How does a small helical protein hold a surface that is greasy in the middle and charged around the edge? The target is Cmr5, a small protein of the type III-B CRISPR machinery, from Betaproteobacteria. The patch in question lies mostly on its helices. Phe39, Met40, Val43 and Phe52 offer oily surface, while Ser35, Glu36 and Asn44 sit among them and want polar partners. Arg33, Lys56, Lys113 and Lys121 add positive charge. A binder has to bury the first group without stranding the others.

Every structure and every binding outcome described here is computed, not measured.

Target: MQTLQQERAKHALKEVKALKDEKKEDGNKLTARASELPFMIHVNGLGQAAAFFKSKGDKDGYGRIYGLLSGWLTQPGRPFAGKADLMEAITQSDLNIYRMAQTEAMQYMDWVKKFANAYLKSEK

Starting binder: DTAIERLARRMKEDIVEVFREDGIEVTEEDEEVLMKLLEIFLRKAREEDADDGDGGGDDDDEDGFSIDDQMDVLSAVFDAMYDRVEERQAQ

Predicted starting complex, target first:
């Protein structure tokens, strides 16, 4: 019997290992982004944090970490299931779905952060 | 520059808590570096806002720093801290 926490951890581990195997991004940059995103969501909300990351593009780990969160929240059974991308989902969802997604994002990103610290920190 | 110092201390406390939750040691030297970096980056953000020429309307924060300014500063400080952690491990 798998819990939702196990599903979050499984997905996060798979994606973090993929980032490690790509070796395209500085591991410390990826770890910094993964560590700050759940905190930014907590303080400023999912919409502001996601928009900030999206605005930075594909440099310094912002785009890759945004992609992990977007990919998780849009999976079947998740708050934004069926949406093509996180920003569209955020702007189109009602308040209840948005709040569910915000909570889910923080819990998922905690796993991404832990695995980034374990596997990506000191990558270089 | 009491406003910058007050915001920098608040941000430092938050950042230190995040690092400790992640199992990363934060020394007193690290905290001193954090304060200096936060003050430097917040002053830069204030300067850039003043150079817009738009006269900067009322900011959405009490300390005169937008949410985007604070997130930019946070990211820069996180970069610096992870660089320090890597340098410490490479010794």
């Amino acid at each position: 019997m798998q819990t939702l926490q196990q599903e979050r951890a499984k997905h996060a581990l798979k994606e973090v290992k993929a980032l490690k195997d790509e070796k395209k991004e500085d591991g410390n940059k990826l770890t910094a982004r993964a560590s700050e995103l759940p905190f930014m969501i907590h303080v400023n909300g999912l919409g502001q944090a996601a928009a900030f990351f999206k605005s930075k593009g594909d440099k310094d780990g912002y785009g890759r970490i945004y992609g992990l969160l977007s990919g998780w929240l849009t999976q079947p059974g998740r708050p934004f299931a069926g949406k093509a991308d996180l920003m569209e989902a955020i702007t189109q969802s009602d308040l209840n779905i948005y709040r569910m997604a915000q909570t889910e994002a923080m819990q998922y990103m905690d796993w991404v952060k832990k695995f980034a610290n374990a596997y990506l920190k000191s990558e270089k | 520059d009491t406003a910058i110092e007050r915001l920098a201390r608040r941000m430092k406390e938050d950042i230190v808590e995040v690092f400790r939750e992640d199992g990363i040691e934060v020394t007193e030297e690290d905290e001193e570096v954090l304060m200096k970096l936060l003050e430097i980056f917040l002053r830069k953000a204030r300067e850039e806002d003043a150079d817009d020429g738009d006269g900067g309307g009322d900011d959405d924060d009490e300390d005169g720093f937008s949410i985007d300014d604070q997130m930019d500063v946070l990211s820069a400080v996180f970069d610096a801290m992870y660089d320090r952690v890597e340098e410490r491990q490479a010794q």

The binder has 91 residues and meets the target with its first and third helices. On helix 1, Asp14 and Val18 touch the target's Phe39, and Asp22 pairs with its Lys113. On helix 3, Met71, Asp72, Leu74, Ser75, Phe78, Asp79, Tyr82 and Glu86 line the contact. This starting design is the first baseline.

Which direction does predicted binding move with M71F and Y82N, both on helix 3 of the binder?

Result: Downward, by prediction, so the baseline stays. Phe71 keeps Met71's contacts with the target's Met40 and Phe52 and adds Asn44. At the other position, Tyr82 had lain against Thr31, Ala32, Ser35 and Lys121 of the target and hydrogen-bonded to Asn117; Asn82 only grazes Asn28 and Ala32. The likely reason is the lost aromatic surface at 82, though the two changes are not separated.

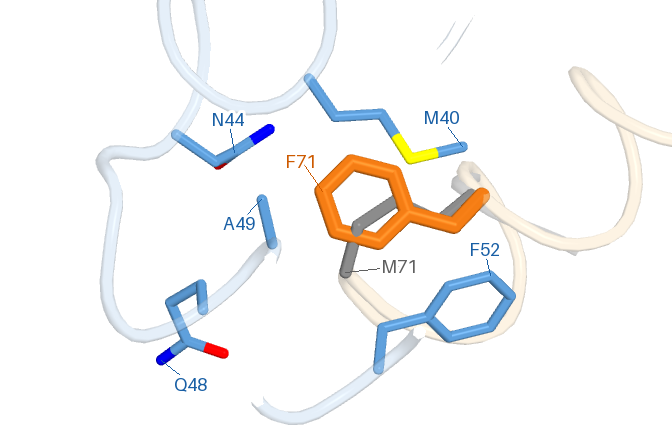
Close-up of M71F, with the old side chain in gray, the new one in orange, and target residues including Met40, Asn44 and Phe52 in blue. Each close-up shows one of several predicted models, with close polar atoms joined by dashes; the description keeps to bonds found in a majority of the models.

Do D22A, on helix 1, and E86P, near the end of helix 3, favour predicted binding or disfavour it?

Result: They disfavour it, according to the model, and the baseline stays. Asp22 had formed a salt bridge with the target's Lys113 and a hydrogen bond to its Ser35. Ala22 can do neither. Glu86 had hydrogen-bonded to the target's Asn28, and Pro86 has no steady contact. An uncharged methyl group cannot answer a lysine, which probably contributes, but proline also tends to disturb helices, so the blame cannot be divided.

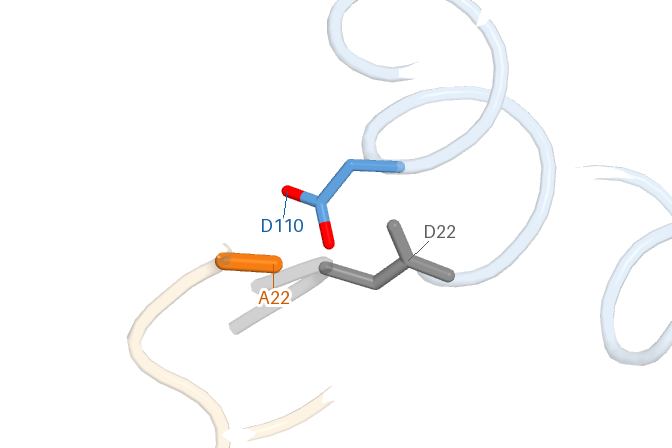
Close-up of D22A, with the old binder laid onto the new pose and the target's Asp110 drawn.

Evaluate the effect of D14Q and V18H, one helical turn apart on helix 1, on the predicted affinity of the binder for the target.

Result: Predicted affinity increases, and this design becomes the baseline. Gln14 still rests on the target's Phe39, as Asp14 did, but without the charge. His18 also keeps Val18's contact with Phe39 and adds hydrogen bonds to Ser35, one of them to its backbone. A side chain that is both aromatic and polar plausibly suits a spot where Phe39 and Ser35 lie side by side. The two changes arrive together, so neither can claim the gain.

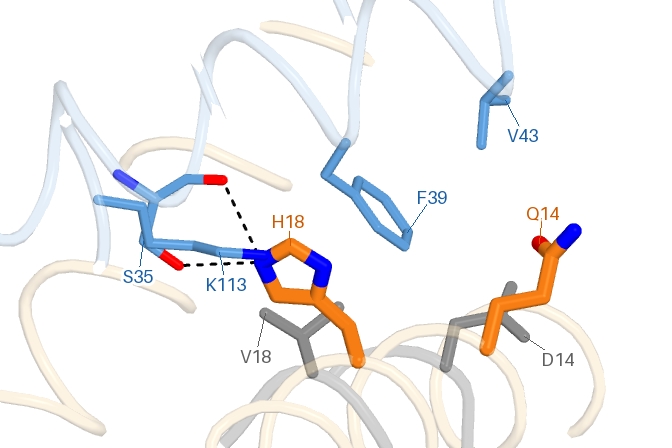
Close-up of V18H and D14Q, with the target's Ser35, Phe39, Val43 and Lys113 drawn.

How would you describe the impact on predicted binding of I15F, on helix 1, and F78N, in the middle of helix 3?

Result: Negative, most likely, and the baseline stays. Phe15 still reaches the target's Phe39, as Ile15 did. Phe78 had been pressed against Ser35, Glu36 and Phe39 of the target, whereas Asn78 makes only faint contact with Ala32 and Glu36. Small, polar asparagine offers little to fill the space of a phenyl ring, a probable cause, although I15F has not been cleared.

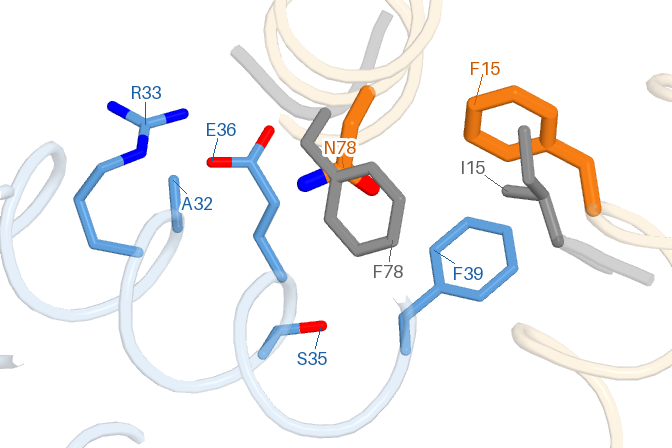
Close-up of F78N and I15F, with target residues including Ser35, Glu36 and Phe39 drawn.

Which direction does predicted binding move with Q14E, on helix 1, and Q89N, near the far end of helix 3?

Result: Nowhere; the prediction stays flat, and the baseline is kept. Glu14 lies on the target's Phe39 just as Gln14 did. Residue 89 touches the target only lightly before and after, near Lys121. Glutamine and glutamate are close in size, which fits the lack of movement.

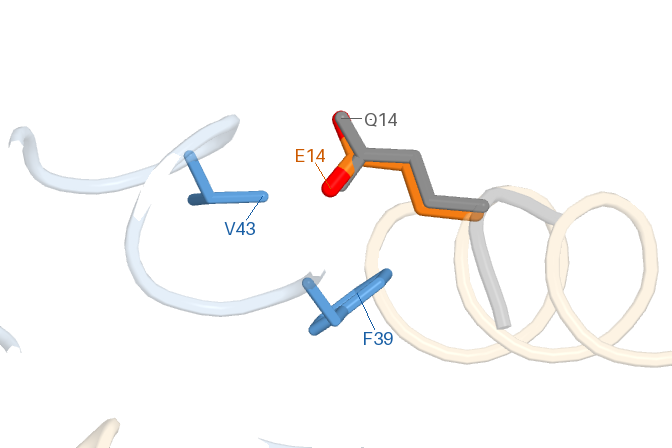
Close-up of Q14E, with the target's Phe39 and Val43 drawn.

Do H18F, on helix 1, and D72E, on helix 3, favour predicted binding or disfavour it?

Result: Neither, it seems from the model, and the baseline stays. Phe18 gives up His18's hydrogen bonds to the target's Ser35 but spreads over Pro38, Phe39 and His42. Glu72 retains Asp72's salt bridge with the target's Lys56 and its contact with Phe52. Added oily contact may offset the lost polar ones at 18, while at 72 the negative charge is simply preserved.

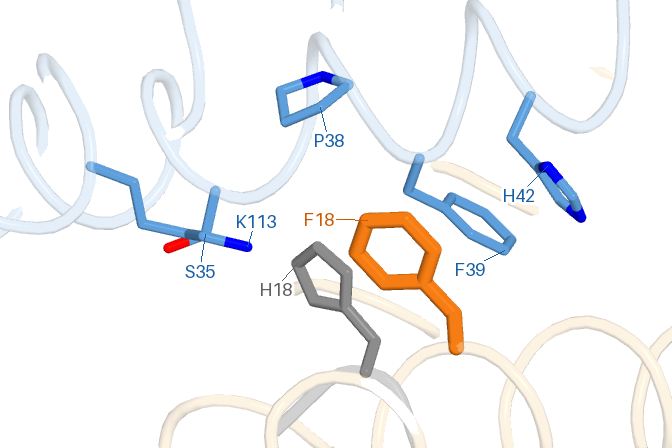
Close-up of H18F, with target residues including Ser35, Pro38, Phe39 and His42 drawn.

Evaluate the effect of H18V, on helix 1, and D83S, on helix 3, on the predicted affinity of the binder for the target.

Result: Predicted affinity decreases sharply, and the baseline stays. Val18 keeps the contact with the target's Phe39 but loses both hydrogen bonds to Ser35. Asp83 had hydrogen-bonded to the target's Asn28, and Ser83 finds no steady partner. The design therefore loses polar contacts at both ends, a plausible reason for the fall, though the pair leaves each share unknown.

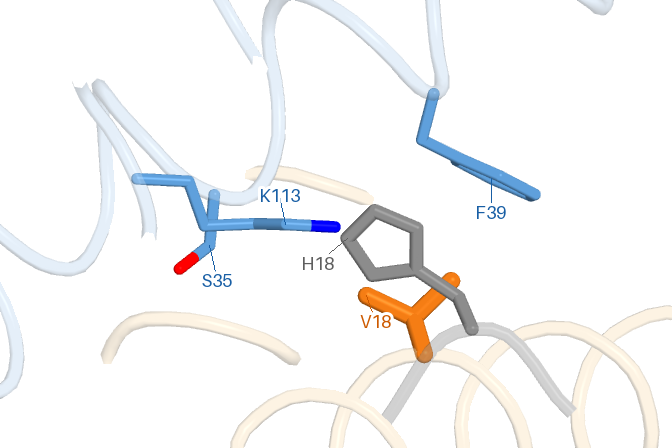
Close-up of H18V, with the target's Ser35, Phe39 and Lys113 drawn.

How would you describe the impact on predicted binding of H18I, on helix 1, and E86N, on helix 3?

Result: Negligible, most likely, so the baseline stays. Ile18 cannot replace His18's hydrogen bonds, but it touches both Ser35 and Phe39 of the target. Asn86 drops Glu86's hydrogen bond to the target's Asn28 and only brushes Asn28 and Lys121. Ile18 is larger than valine and may cover the surface better. Losing the histidine's hydrogen bonds is evidently not ruinous in every setting.

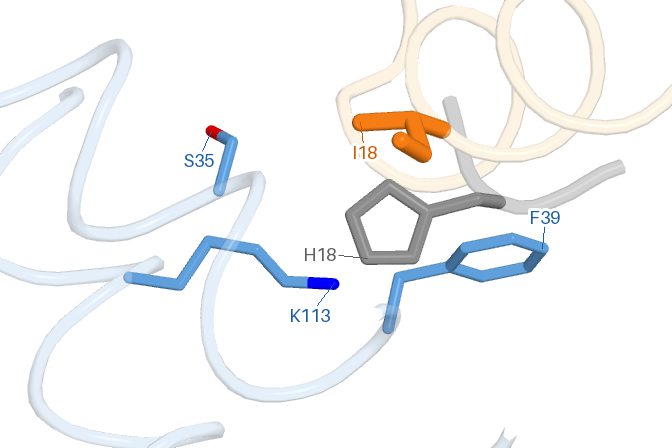
Close-up of H18I, with the target's Ser35, Phe39 and Lys113 drawn.

Which direction does predicted binding move with L74Y and D79W, both on helix 3?

Result: Downward, and by a large predicted margin; the baseline stays. Leu74 had covered the target's Phe39 and Met40, and Asp79 had formed salt bridges with Lys29 and Arg33. With both changes, the model no longer settles on a trustworthy arrangement, so the new contacts cannot be read. Two bulky rings may be too much for a close-fitting face, but that is only an inference.

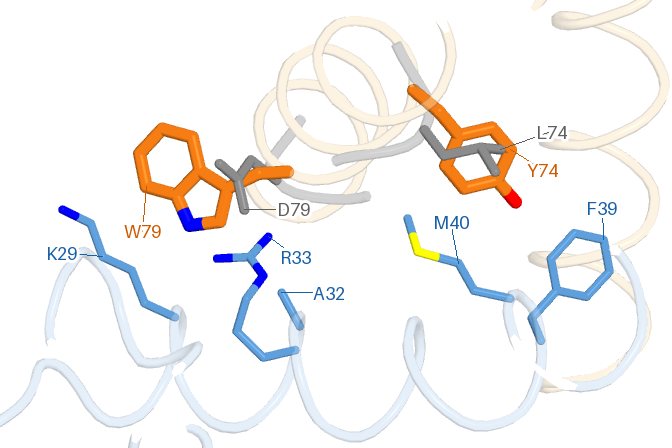
Close-up of D79W and L74Y, with target residues including Lys29, Arg33, Phe39 and Met40 drawn.

Do D60S, in the loop before helix 3, and F78N, on helix 3, favour predicted binding or disfavour it?

Result: They disfavour it strongly in the prediction, and the baseline stays. Residue 60 has no steady contact with the target either way. Phe78 loses its hold on the target's Ser35 and Phe39, and Asn78 keeps only Glu36. F78N has now appeared with two different partners, and both designs fall. That points to the missing aromatic bulk at 78 as the likely cause.

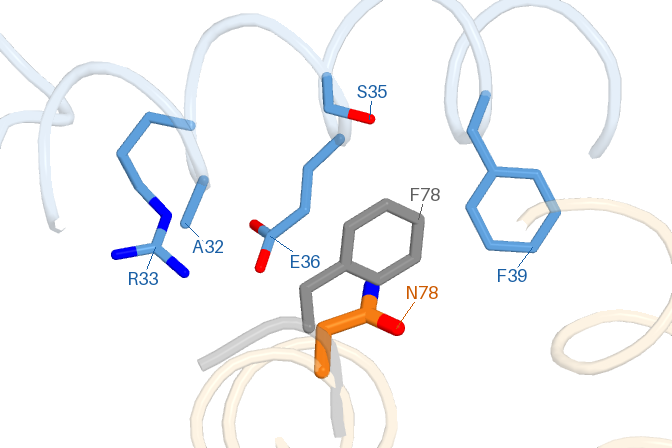
Close-up of F78N, with target residues including Ser35, Glu36 and Phe39 drawn.

Evaluate the effect of D79L and E86F, both on helix 3, on the predicted affinity of the binder for the target.

Result: There is no discernible effect on predicted affinity, and the baseline stays. Asp79's salt bridges with the target's Lys29 and Arg33 vanish, while Leu79 lies against Arg33 and Glu36. Glu86's hydrogen bond to Asn28 also goes, and Phe86 rests on Lys121 instead. Oily contact seems to compensate for lost polar contact, so the charge at 79 looks dispensable, at least in this pairing.

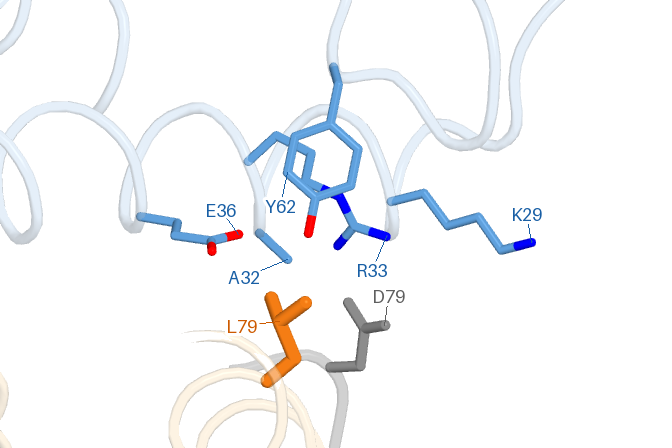
Close-up of D79L, with target residues including Lys29, Arg33 and Glu36 drawn.

How would you describe the impact on predicted binding of H18R and D22A, one turn apart on helix 1?

Result: Strongly negative, most likely, and the baseline stays. Arg18 leaves the target's Ser35 and turns to His42, making a hydrogen bond there while still touching Phe39. Ala22 has no steady contact, so the salt bridge between Asp22 and the target's Lys113 is gone. Replacing an acid with a neutral residue beside a lysine is a reasonable explanation, and D22A also sits in an earlier losing pair. H18R may still share the blame.

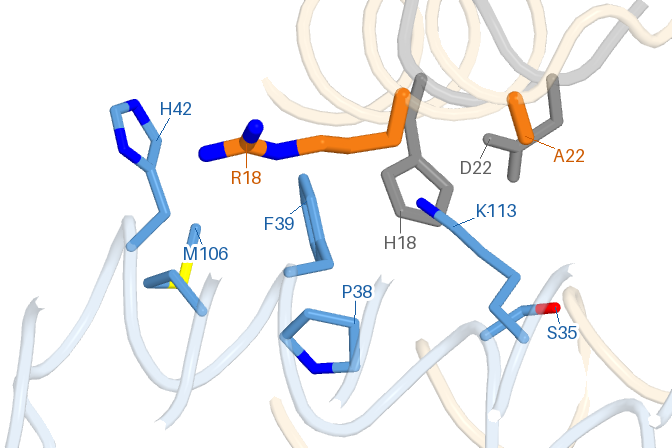
Close-up of H18R and D22A, with target residues including Ser35, Phe39, His42 and Lys113 drawn.

Which direction does predicted binding move with I15G, on helix 1, and Y82L, on helix 3?

Result: Downward, again by a large predicted margin, and the baseline stays. Gly15 has almost nothing with which to touch the target's Phe39, where Ile15 had rested. Tyr82 had covered Thr31, Ala32, Ser35 and Lys121 and hydrogen-bonded to Ser35; Leu82 keeps only Ala32. Both changes remove surface, and Y82L removes a hydroxyl too, so either or both could explain the drop.

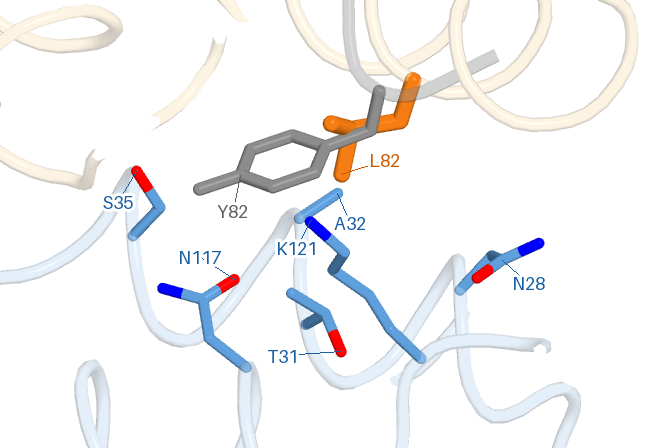
Close-up of Y82L, with target residues including Thr31, Ala32, Ser35 and Lys121 drawn.

Do L74Q and D79S, both on helix 3, favour predicted binding or disfavour it?

Result: They favour it, with a large predicted gain, and this design becomes the baseline. Gln74 gives up Leu74's contact with the target's Phe39 but stays on Met40 and gains a hydrogen bond to Asn44. Ser79 exchanges Asp79's salt bridges with Lys29 and Arg33 for a single hydrogen bond to Arg33. An amide side chain is a natural polar partner for an asparagine, which may help. Still, the contacts do not account for so large a gain, and the changes are not separated.

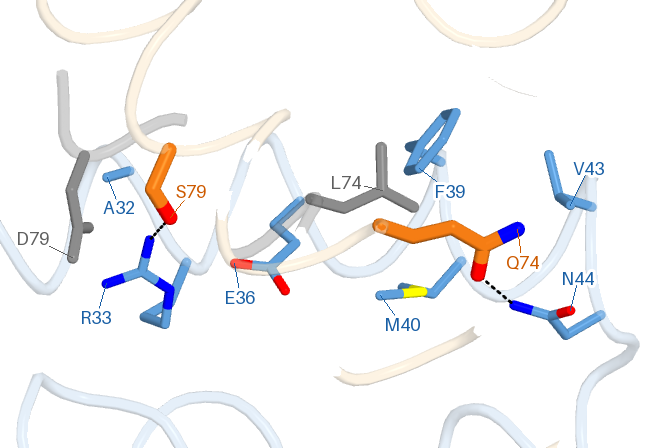
Close-up of L74Q and D79S, with target residues including Arg33, Phe39, Met40 and Asn44 drawn.

Evaluate the effect of H18L, on helix 1, and S75F, on helix 3, on the predicted affinity of the binder for the target.

Result: Predicted affinity decreases greatly, and the baseline stays. His18 had hydrogen-bonded to the backbone of the target's Ser35 and touched Phe39. Ser75 had hydrogen-bonded to Glu36 and Tyr62 and lain against Phe52. With both replaced, the model gives no dependable placement of the binder, so no new contacts can be trusted. Phenylalanine is far larger than serine and has no hydroxyl, a possible reason for the failure.

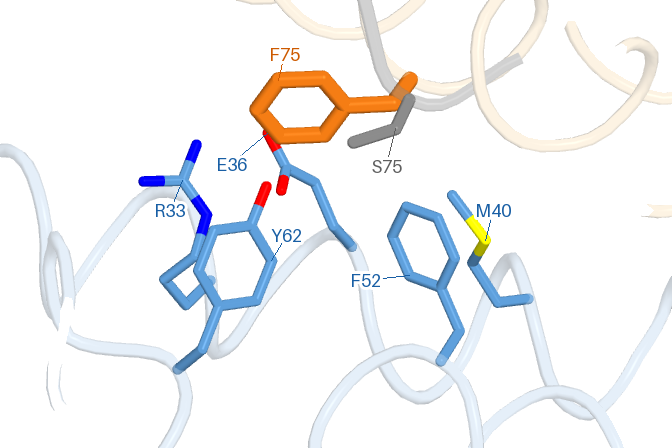
Close-up of S75F, with target residues including Glu36, Phe52 and Tyr62 drawn.

How would you describe the impact on predicted binding of D72Y and S75I, both on helix 3?

Result: Strongly negative, most likely, and the baseline stays. Tyr72 loses the salt bridge between Asp72 and the target's Lys56, and barely meets Phe52. Ile75 gains oily contact with Glu36, Met40 and Phe52 but forfeits Ser75's hydrogen bonds to Glu36 and Tyr62. The design trades charge and polarity for grease beside polar partners, a likely poor exchange, although the two losses cannot be weighed separately.

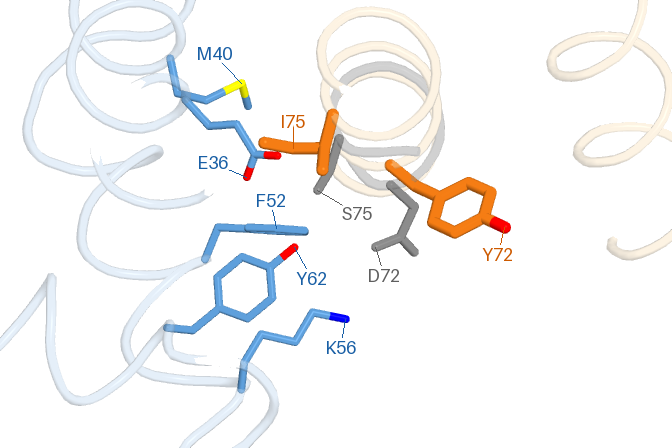
Close-up of S75I and D72Y, with target residues including Glu36, Met40, Phe52, Lys56 and Tyr62 drawn.

Which design stands as the best overall? It is the one carrying D14Q, V18H, L74Q and D79S, predicted to bind far better than the starting design.

Final binder: DTAIERLARRMKEQIVEHFREDGIEVTEEDEEVLMKLLEIFLRKAREEDADDGDGGGDDDDEDGFSIDDQMDVQSAVFSAMYDRVEERQAQ

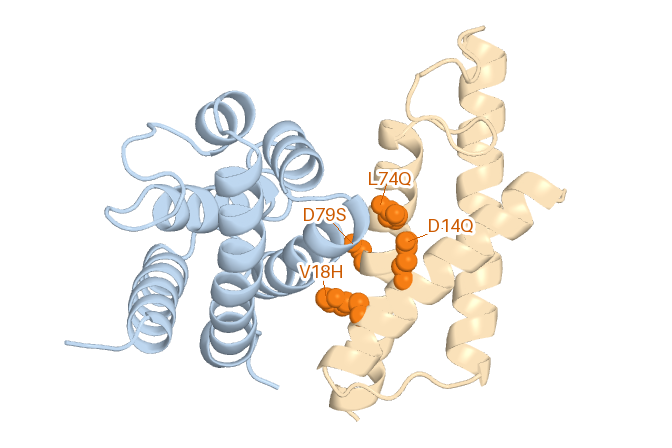
The whole final complex, with the target in pale blue, the binder in pale orange, and the side chains that differ from the start as orange spheres.

What, then, does this target want from a binder? The predictions favor an aromatic anchor on helix 3. Phe78 covers the target's Ser35, Glu36 and Phe39, and asparagine there loses in both pairings. Tyr82 also looks important, since asparagine and leucine each appear in losing pairs, but their partners cloud the verdict.

Around that anchor, the predictions favor matched charge and polarity. An acid at 22 faces Lys113, and one at 72 faces Lys56, where aspartate and glutamate both serve. Ser75 suits Glu36 and Tyr62; the bulkier, oily replacements fall in mixed pairs. Gln74 and Ser79 come with the largest gain, but only as a pair, and leucine at 79 is tolerated beside another change.

Helix 1 must cover Phe39. Ile15 does so, and glycine there is a poor prospect, though untested alone. Position 14 accepts glutamine or glutamate. At 18, histidine is in the best design, and phenylalanine and isoleucine hold level in their pairs, while valine, arginine and leucine appear only in losing ones. Position 86 is forgiving, with proline the doubtful choice.

The things to avoid are stripping the aromatic ring from 78, leaving the lysines without an acid, and forcing bulk into 75.